Target, the DUF2914 domain-containing protein from Idiomarinaceae: MRHCLTIAITAWLLLFTGNAFAQDTFDDSVARAQLTSAVENHEPVDKLEHVVVTEPVAQVAFFTEIVGRPDSKIQHLWFYQNKLMAEVNLTIGSGRWRTYSSKKIRHDWTGNWRVLVVDNQQNILAEHPFEVVAGSQQ

Starting nanobody, numbered sequentially along the chain: EVQLVESGGGLVQAGGSLRLFCAASGFTVSSYLMAWLRQAPGKRREWVALIFSDGSTFYADSVKDRFTISRDNAKNTVSLQMNSLKPEDTAIYFCARRGGSGGTLWGQGTQVTVSS

Predicted structure:
Amino acid sequence: MRHCLTIAITAWLLLFTGNAFAQDTFDDSVARAQLTSAVENHEPVDKLEHVVVTEPVAQVAFFTEIVGRPDSKIQHLWFYQNKLMAEVNLTIGSGRWRTYSSKKIRHDWTGNWRVLVVDNQQNILAEHPFEVVAGSQQ
Amino acid sequence: EVQLVESGGGLVQAGGSLRLFCAASGFTVSSYLMAWLRQAPGKRREWVALIFSDGSTFYADSVKDRFTISRDNAKNTVSLQMNSLKPEDTAIYFCARRGGSGGTLWGQGTQVTVSS
């Protein structure tokens, strides 16, 4: 059995997964990652595929569940069209830890966003792209 | 079951004040973006005030410095203090929760009428 085939299959799977669920995670320590409209009782209330901004400002959260990294730190890095908009430091208290960051998004910030999850050595643990669209008040 | 119920509307003279209340059940108001909106007869519904989960606020220009949105987490309520009321503030006022399973949650509305 050739080791090159195993590496190629692994890299292929990482490259082929879309922005559904598997494409959003690079590291097994990120058990869950999702965009949500709110976090209530330590859980995301929904799973957003995109963000609609109806008022001049909306609120969204990026939820992550981290496993196997007790007493560590991670960051959520929020990017709008490749510009860093927010850097949120998050402390991981135990071996299974739910945490999130929130972002206020202005109505005119439509287009492509992403959240990166990074560790304290700047390794990218996850990447979550999403789109923001403008809504109309009804 | 999740629900919003507005109260505190009524008839008030121009220049007067009124306080609206929005009671929430089935969810925690401090977890969500909460809003007050209003709809005058024959007009589109418009937002007037927002309160974010972190407690910060945002106001429409037409009500800024006259209206104050606030939250009481112990009672699970959102309030709108309306001062220096004008006849153009006459509308049905709605409380809303932005987000959550099933999307935006609306109350039934409460009428505010400002007489000249």
């Amino acid at each position: 059995m050739r080791h090159c085939l195993t590496i190629a299959i692994t890299a292929w799977l990482l490259l082929f997964t879309g922005n559904a669920f598997a494409q959003d995670t690079f590291d097994d320590s990120v058990a869950r990652a999702q965009l949500t409209s709110a976090v209530e009782n330590h859980e995301p209330v929904d799973k957003l595929e995109h963000v609609v901004v109806t008022e001049p400002v909306a609120q969204v959260a990026f939820f992550t569940e981290i496993v196997g990294r007790p007493d560590s730190k991670i960051q959520h890095l929020w990017f709008y069209q490749n510009k860093l908009m927010a850097e949120v430091n998050l402390t991981i208290g135990s071996g299974r830890w739910r945490t999130y960051s929130s972002k206020k998004i202005r109505h005119d910030w439509t287009g492509n966003w992403r959240v990166l999850v990074v560790d304290n050595q700047q390794n990218i643990l996850a990447e979550h792209p999403f789109e923001v669209v403008a809504g109309s008040q009804q | 079951e999740v629900q919003l119920v507005e109260s505190g509307g009524g008839l008030v003279q121009a220049g007067g004040s009124l306080r609206l209340f929005c009671a929430a059940s089935g969810f925690t108001v401090s977890s969500y973006l909460m809003a007050w909106l209003r709809q005058a007869p024959g007009k589109r519904r418009e937002w007037v005030a927002l309160i974010f989960s972190d407690g910060s606020t945002f106001y429409a220009d037409s009500v800024k410095d006259r209206f104050t949105i606030s939250r009481d987490n112990a009672k699970n309520t959102v309030s709108l203090q309306m001062n220096s009321l004008k006849p153009e503030d006459t509308a049905i006022y709605f409380c809303a929760r932005r987000g959550g399973s099933g999307g935006t949650l609306w109350g039934q509305g409460t009428q505010v009428t400002v007489s000249s």

All structures and effects described here were computed from models of the binding interface, not measured.

## Positions 31 and 99

The first mutant had proline in place of the nanobody's Ser31, in CDR1, and serine in place of Gly99, in CDR3. Together they were predicted to be strongly beneficial.

Pro31 still lay against the target's Glu40 and added a backbone hydrogen bond to its Gln59. Ser99 hydrogen-bonded to the target's Ser37, which glycine had only grazed. Nearby, the nanobody's Arg98 settled against the target's Glu55, and Gly100 gained a backbone-to-backbone hydrogen bond with the target's Val52. Both mutations restrict the backbone and may have steadied the loops, though their contributions could not be separated. This became the best design so far.

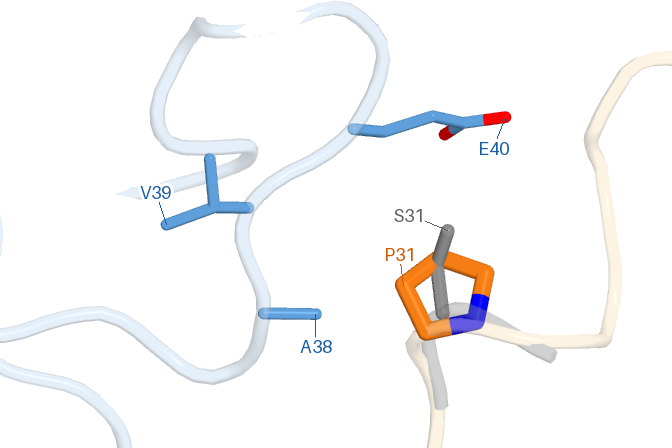
Proline in place of Ser31 beside the target's Ala38, Val39 and Glu40, with the old side chain gray, the new one orange and target residues blue. These views use one predicted model apiece and draw its polar contacts as dashes; the description keeps to bonds found in a majority of the models.

## Position 52

Alanine in place of Phe52, in CDR2, was predicted to be strongly deleterious. The phenylalanine ring had rested on the target's Val57, Gln59 and Lys104, all strand residues, and without it the nanobody could not be placed reliably. A methyl group probably covered too little of this surface. Phe52 was kept.

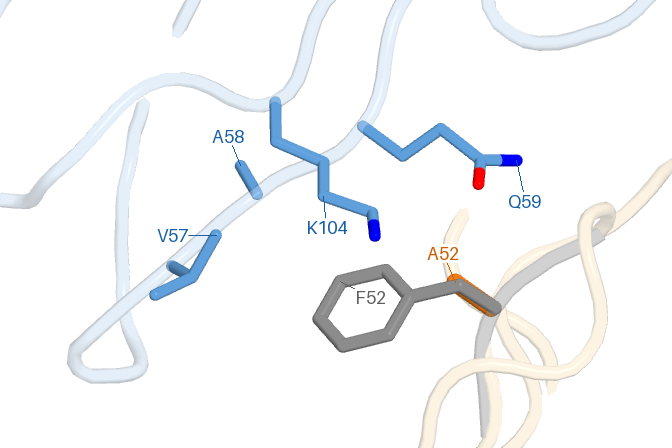
Alanine in place of Phe52, overlaid on the earlier pose, near the target's Val57, Ala58, Gln59 and Lys104.

## Positions 98 and 102

A CDR3 mutant with glutamate in place of Arg98 and tyrosine in place of Gly102 was predicted to be highly deleterious.

Arg98 had formed a salt bridge with the target's Glu55. In the mutant, the nanobody adopted a different pose, with Glu98 touching the target's Ile124 and hydrogen-bonding to its backbone. Tyr102 found no lasting partner, whereas glycine had brushed the target's Val52. Repulsion between Glu98 and Glu55 was a plausible cause, but the tyrosine may have contributed. Neither mutation was kept.

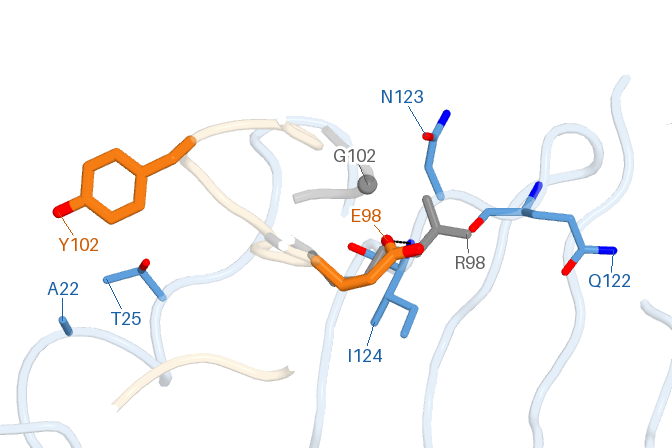
Glutamate in place of Arg98 and tyrosine in place of Gly102, with the old binder overlaid on the new pose, near the target's Gln122, Asn123 and Ile124.

## Position 28

With isoleucine in place of Thr28, in CDR1, the predicted effect was neutral. Threonine had hydrogen-bonded to the target's Glu40 through both backbone and side chain. Isoleucine preserved the backbone bond and replaced the other with nonpolar contact, apparently an even trade. The best design so far retained Thr28.

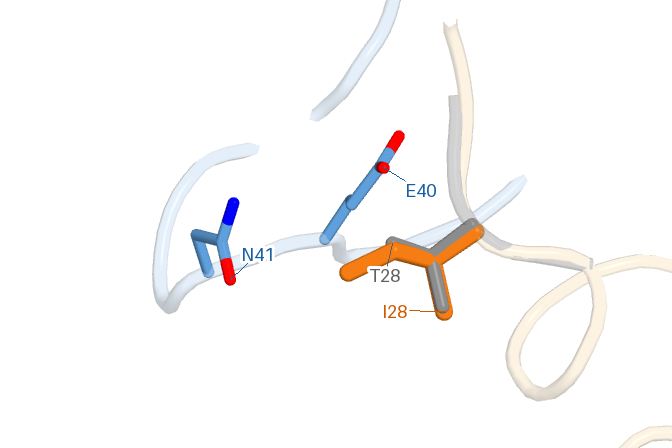
Isoleucine in place of Thr28, beside the target's Glu40 and Asn41.

## Positions 31 and 100

Restoring serine in place of Pro31, together with isoleucine in place of Gly100 in CDR3, was predicted to be severely deleterious.

No dependable binding pose emerged. Previously, Pro31 had contacted the target's Glu40 and Gln59, while the backbone of Gly100 had bonded to its Ser37 and Val52. Since the starting design had accommodated Ser31, suspicion fell on the branched isoleucine, although it was not tested alone. Both mutations were dropped.

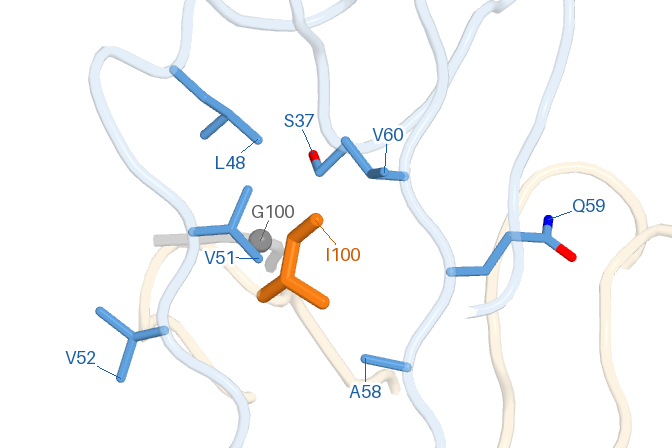
Isoleucine in place of Gly100, among the target's Ser37, Leu48, Val51, Val52 and Val60.

## Positions 33 and 99

The next mutant carried lysine in place of Leu33, in CDR1, and leucine in place of Ser99. It was predicted to be strongly deleterious.

Leu33 had lain against the target's Ala58 and Gln59, and Ser99 had bonded to its Ser37. With both replaced, the model of the complex became uncertain. Lysine may have brought a charge into a sheltered spot, and leucine had more bulk than serine and no hydroxyl. Either could have been responsible, and neither was retained.

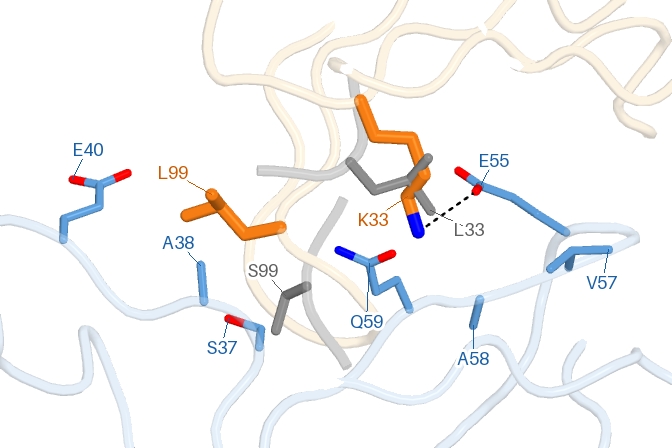
Lysine in place of Leu33 and leucine in place of Ser99, near the target's Ser37, Glu55, Ala58 and Gln59.

## Positions 52 and 53

A large deleterious effect was predicted for methionine in place of Phe52 combined with asparagine in place of Ser53, both in CDR2.

The original residues had shared the target's Gln59: the ring leaned on it, and the serine hydrogen-bonded to it through backbone and side chain. The mutant had no convincing pose. Methionine lacks a flat face and asparagine is longer than serine, so either might have spoiled the fit. The pair was discarded.

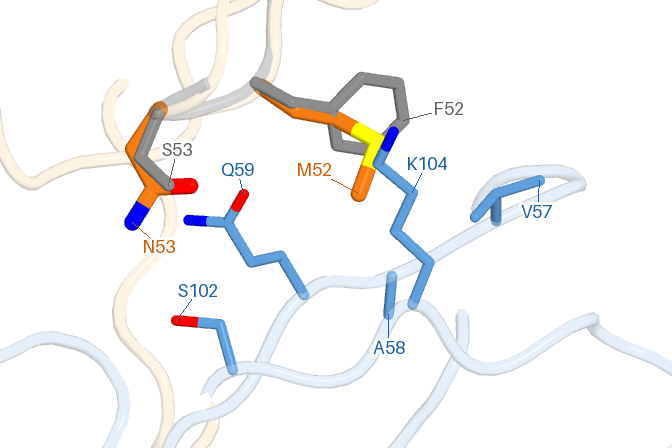
Methionine in place of Phe52 and asparagine in place of Ser53, overlaid on the earlier pose, near the target's Val57, Gln59 and Lys104.

## Position 33

Tyrosine in place of Leu33 was predicted to be beneficial. It touched the same target residues as leucine, Ala58 and Gln59, while the hydrogen bond from the nanobody's Ser99 to the target's Ser37 disappeared.

These contacts did not explain the gain, although a broad ring may have covered the strand more fully than leucine did. With Tyr33 joining Pro31 and Ser99, this mutant became the best design so far.

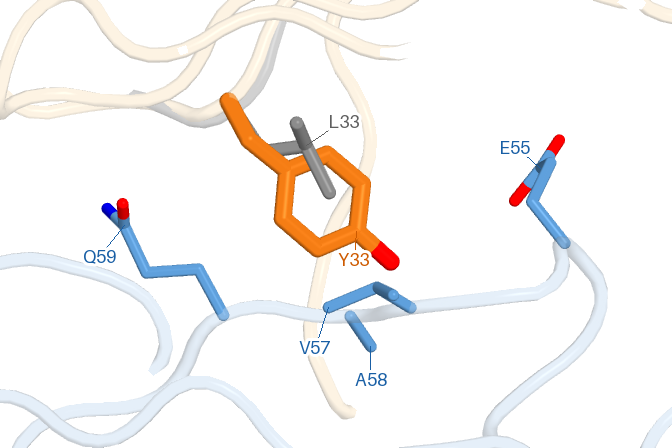
Tyrosine in place of Leu33, beside the target's Glu55, Val57, Ala58 and Gln59.

## Positions 53 and 100

Tyrosine in place of Ser53 and arginine in place of Gly100 were jointly predicted to be highly deleterious.

Both original residues were small and had hydrogen-bonded to the target through their backbones, Ser53 to Gln59 and Gly100 to Ser37 and Val52. Large side chains may have prevented that close approach, and the nanobody's placement became unreliable. Both small residues stayed.

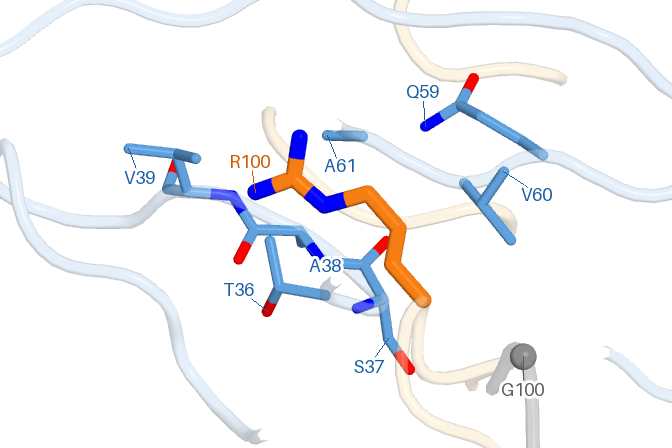
Arginine in place of Gly100, overlaid on the earlier pose, near the target's Ser37, Ala38, Gln59 and Val60.

## Positions 33 and 98

This mutant had asparagine in place of Tyr33 and leucine in place of Arg98, and the prediction was strongly deleterious.

In the best design so far, Tyr33 covered the target's Ala58 and Gln59, while Arg98 paired with its Glu55 and also hydrogen-bonded to its Thr54. Asparagine offered less surface, and leucine could form neither polar interaction. Either loss might explain why no trustworthy pose remained. The mutations were not carried forward.

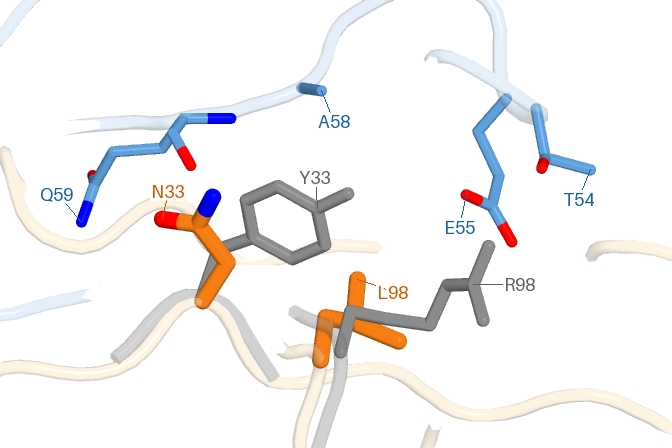
Asparagine in place of Tyr33 and leucine in place of Arg98, overlaid on the earlier pose, near the target's Thr54, Glu55, Ala58 and Gln59.

## Positions 56 and 100

Glutamate in place of Ser56, in CDR2, came with leucine in place of Gly100. The combination was predicted to be severely deleterious.

Glu56 turned a hydrogen bond with the target's Lys104 into a salt bridge. Leu100 reached the target's Leu48, Val51 and Val60 and kept the backbone bond to Ser37. However, the backbone bond to the target's Val52 was lost, as was the bond from Arg98 to the target's Thr54. Leucine may have displaced CDR3, though glutamate could have shared the blame. Despite the attractive new contacts, the mutant was set aside.

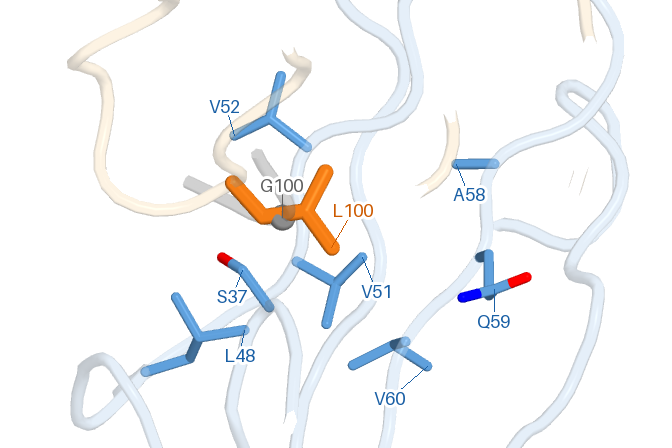
Leucine in place of Gly100, among the target's Ser37, Leu48, Val51, Val52 and Val60.

## Position 102

On its own, proline in place of Gly102 was predicted to be strongly deleterious. It pressed against the target's Val52, which glycine had scarcely reached, while the nanobody's Phe58 in CDR2 lost contact with the target's Val57.

That exchange hardly accounted for so large an effect. CDR3 may have needed a backbone shape that glycine allows and proline does not. Gly102 was retained.

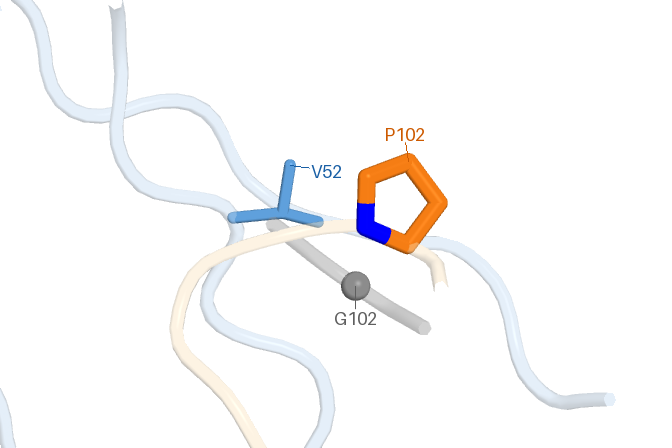
Proline in place of Gly102, beside the target's Val52.

## Positions 52 and 98

Methionine in place of Phe52, paired this time with leucine in place of Arg98, was predicted to be deleterious.

The nanobody shifted to another pose. Phe52 had covered the target's Val57, Ala58, Gln59 and Lys104, but Met52 met its Phe79 and Arg114. Leu98 lay against the target's Ile124, rather than Thr54 and Glu55. The ring and the positive charge may both have helped to specify the original site. Neither mutation was adopted.

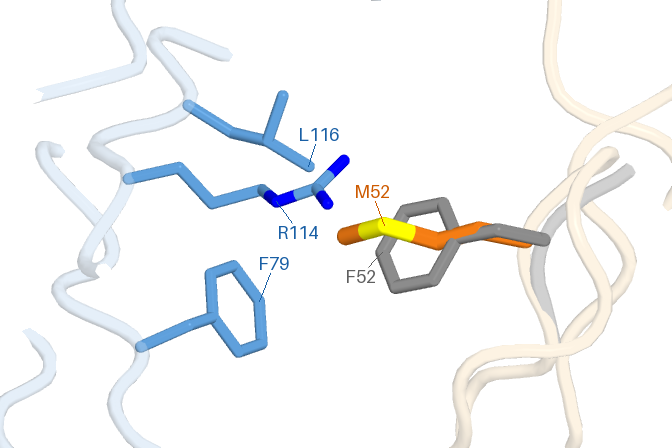
Methionine in place of Phe52, with the old binder overlaid on the new pose, near the target's Phe79, Arg114 and Leu116.

## Positions 33 and 52

For methionine in place of Tyr33 with isoleucine in place of Phe52, the predicted effect was highly deleterious.

The two rings had shared the target's Ala58 and Gln59, and without them the binding geometry was left in doubt. Both replacements were hydrophobic, suggesting that shape mattered as well. Because leucine had been workable at position 33, Ile52 was the likelier cause, though this was not isolated. Both rings were kept.

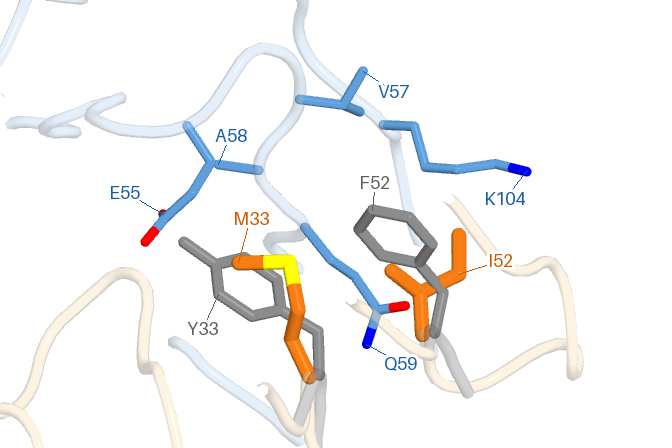
Methionine in place of Tyr33 and isoleucine in place of Phe52, overlaid on the earlier pose, near the target's Val57, Ala58, Gln59 and Lys104.

## Positions 54 and 102

Arginine in place of Asp54, in CDR2, together with leucine in place of Gly102 was predicted to be strongly deleterious.

Asp54 had made a salt bridge with the target's Lys104, which arginine would be expected to repel. Yet the loss of a well-defined pose could also have come from replacing Gly102, beside the target's Val52, since proline alone had been costly there. The best design so far was unchanged.

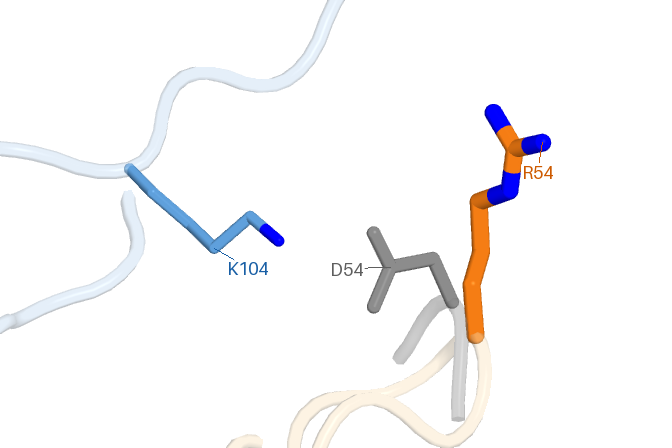
Arginine in place of Asp54, overlaid on the earlier pose, near the target's Lys104.

## Positions 52 and 101

A mutant with tyrosine in place of Phe52 and arginine in place of Ser101, in CDR3, was predicted to be severely deleterious.

It could not be positioned on the target with any certainty. Tyrosine preserved the ring that had covered the target's Val57, Ala58, Gln59 and Lys104, but its hydroxyl may have lacked room. Ser101 had only skimmed the target's Ser37, Leu48 and Val52, a largely nonpolar patch that might not suit a long, charged residue. The causes could not be separated, and both mutations were dropped.

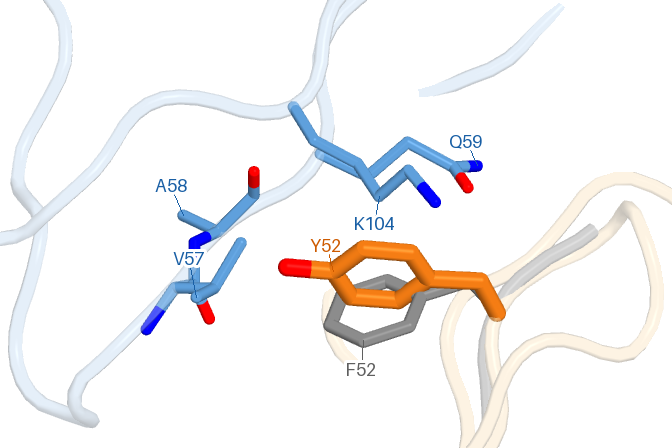
Tyrosine in place of Phe52, overlaid on the earlier pose, near the target's Val57, Ala58, Gln59 and Lys104.

## Position 100

Serine in place of Gly100 was predicted to be deleterious. It kept the backbone bonds to the target's Ser37 and Val52, added a hydrogen bond to the backbone of Gln59 and touched Val60. The nanobody's Ser99 also regained its bond to Ser37.

However, Arg98 lost its hydrogen bond to the target's Thr54 and its close packing against Glu55. Even a small side chain seemed to disturb CDR3, consistent with the poor predictions for mutants carrying isoleucine, arginine or leucine here. Glycine stayed.

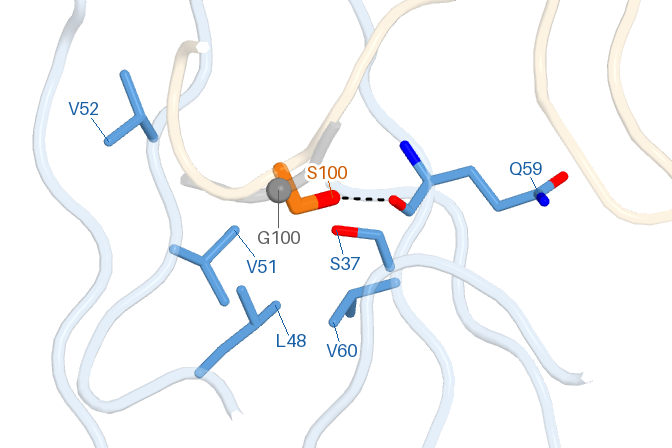
Serine in place of Gly100, among the target's Ser37, Val52, Gln59 and Val60.

## What the predictions favored

The best design overall carried Pro31, Tyr33 and Ser99. It was predicted to be a large improvement on the starting nanobody, and its interface was modelled with confidence.

Final sequence: EVQLVESGGGLVQAGGSLRLFCAASGFTVSPYYMAWLRQAPGKRREWVALIFSDGSTFYADSVKDRFTISRDNAKNTVSLQMNSLKPEDTAIYFCARRSGSGGTLWGQGTQVTVSS

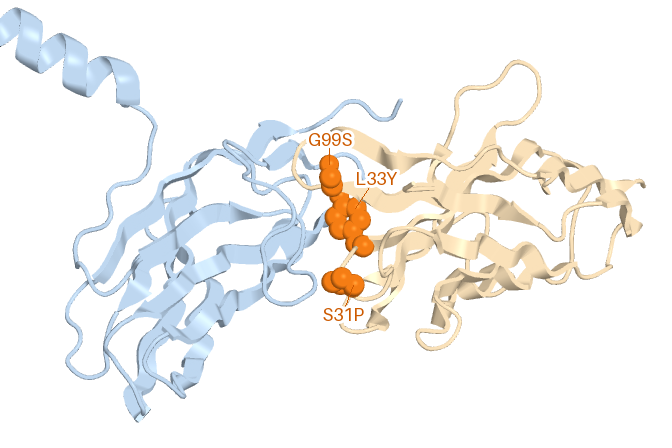
The final complex, with the target pale blue, the nanobody pale orange and the side chains that differ from the start as orange spheres.

The predictions favored aromatic cover for the target's strand from Val57 to Gln59, supplied by the nanobody's Tyr33, Phe52 and Phe58, with Ser53 hydrogen-bonding to Gln59. Every mutant that replaced Phe52 fared worse. The preferred designs also matched the target's charges, with Arg98 facing Glu55 and Asp54 facing Lys104, although neither nanobody residue was mutated alone.

The target's Glu40 was held by the nanobody's Thr28, Pro31 and Tyr32, and position 28 accepted isoleucine as readily as threonine. Pro31 and Ser99 were favored as a pair. The framework residue Trp47 rested on the target's Glu55 and Pro56.

Near the target's Ser37 and Val52, the predictions favored a compact CDR3 with glycine at positions 100 and 102, and Gly100 bonding through its backbone. They argued against adding bulk to this loop, removing the ring at position 52 or reversing the paired charges. New contacts were no guarantee of better predicted binding, particularly when existing ones were lost elsewhere.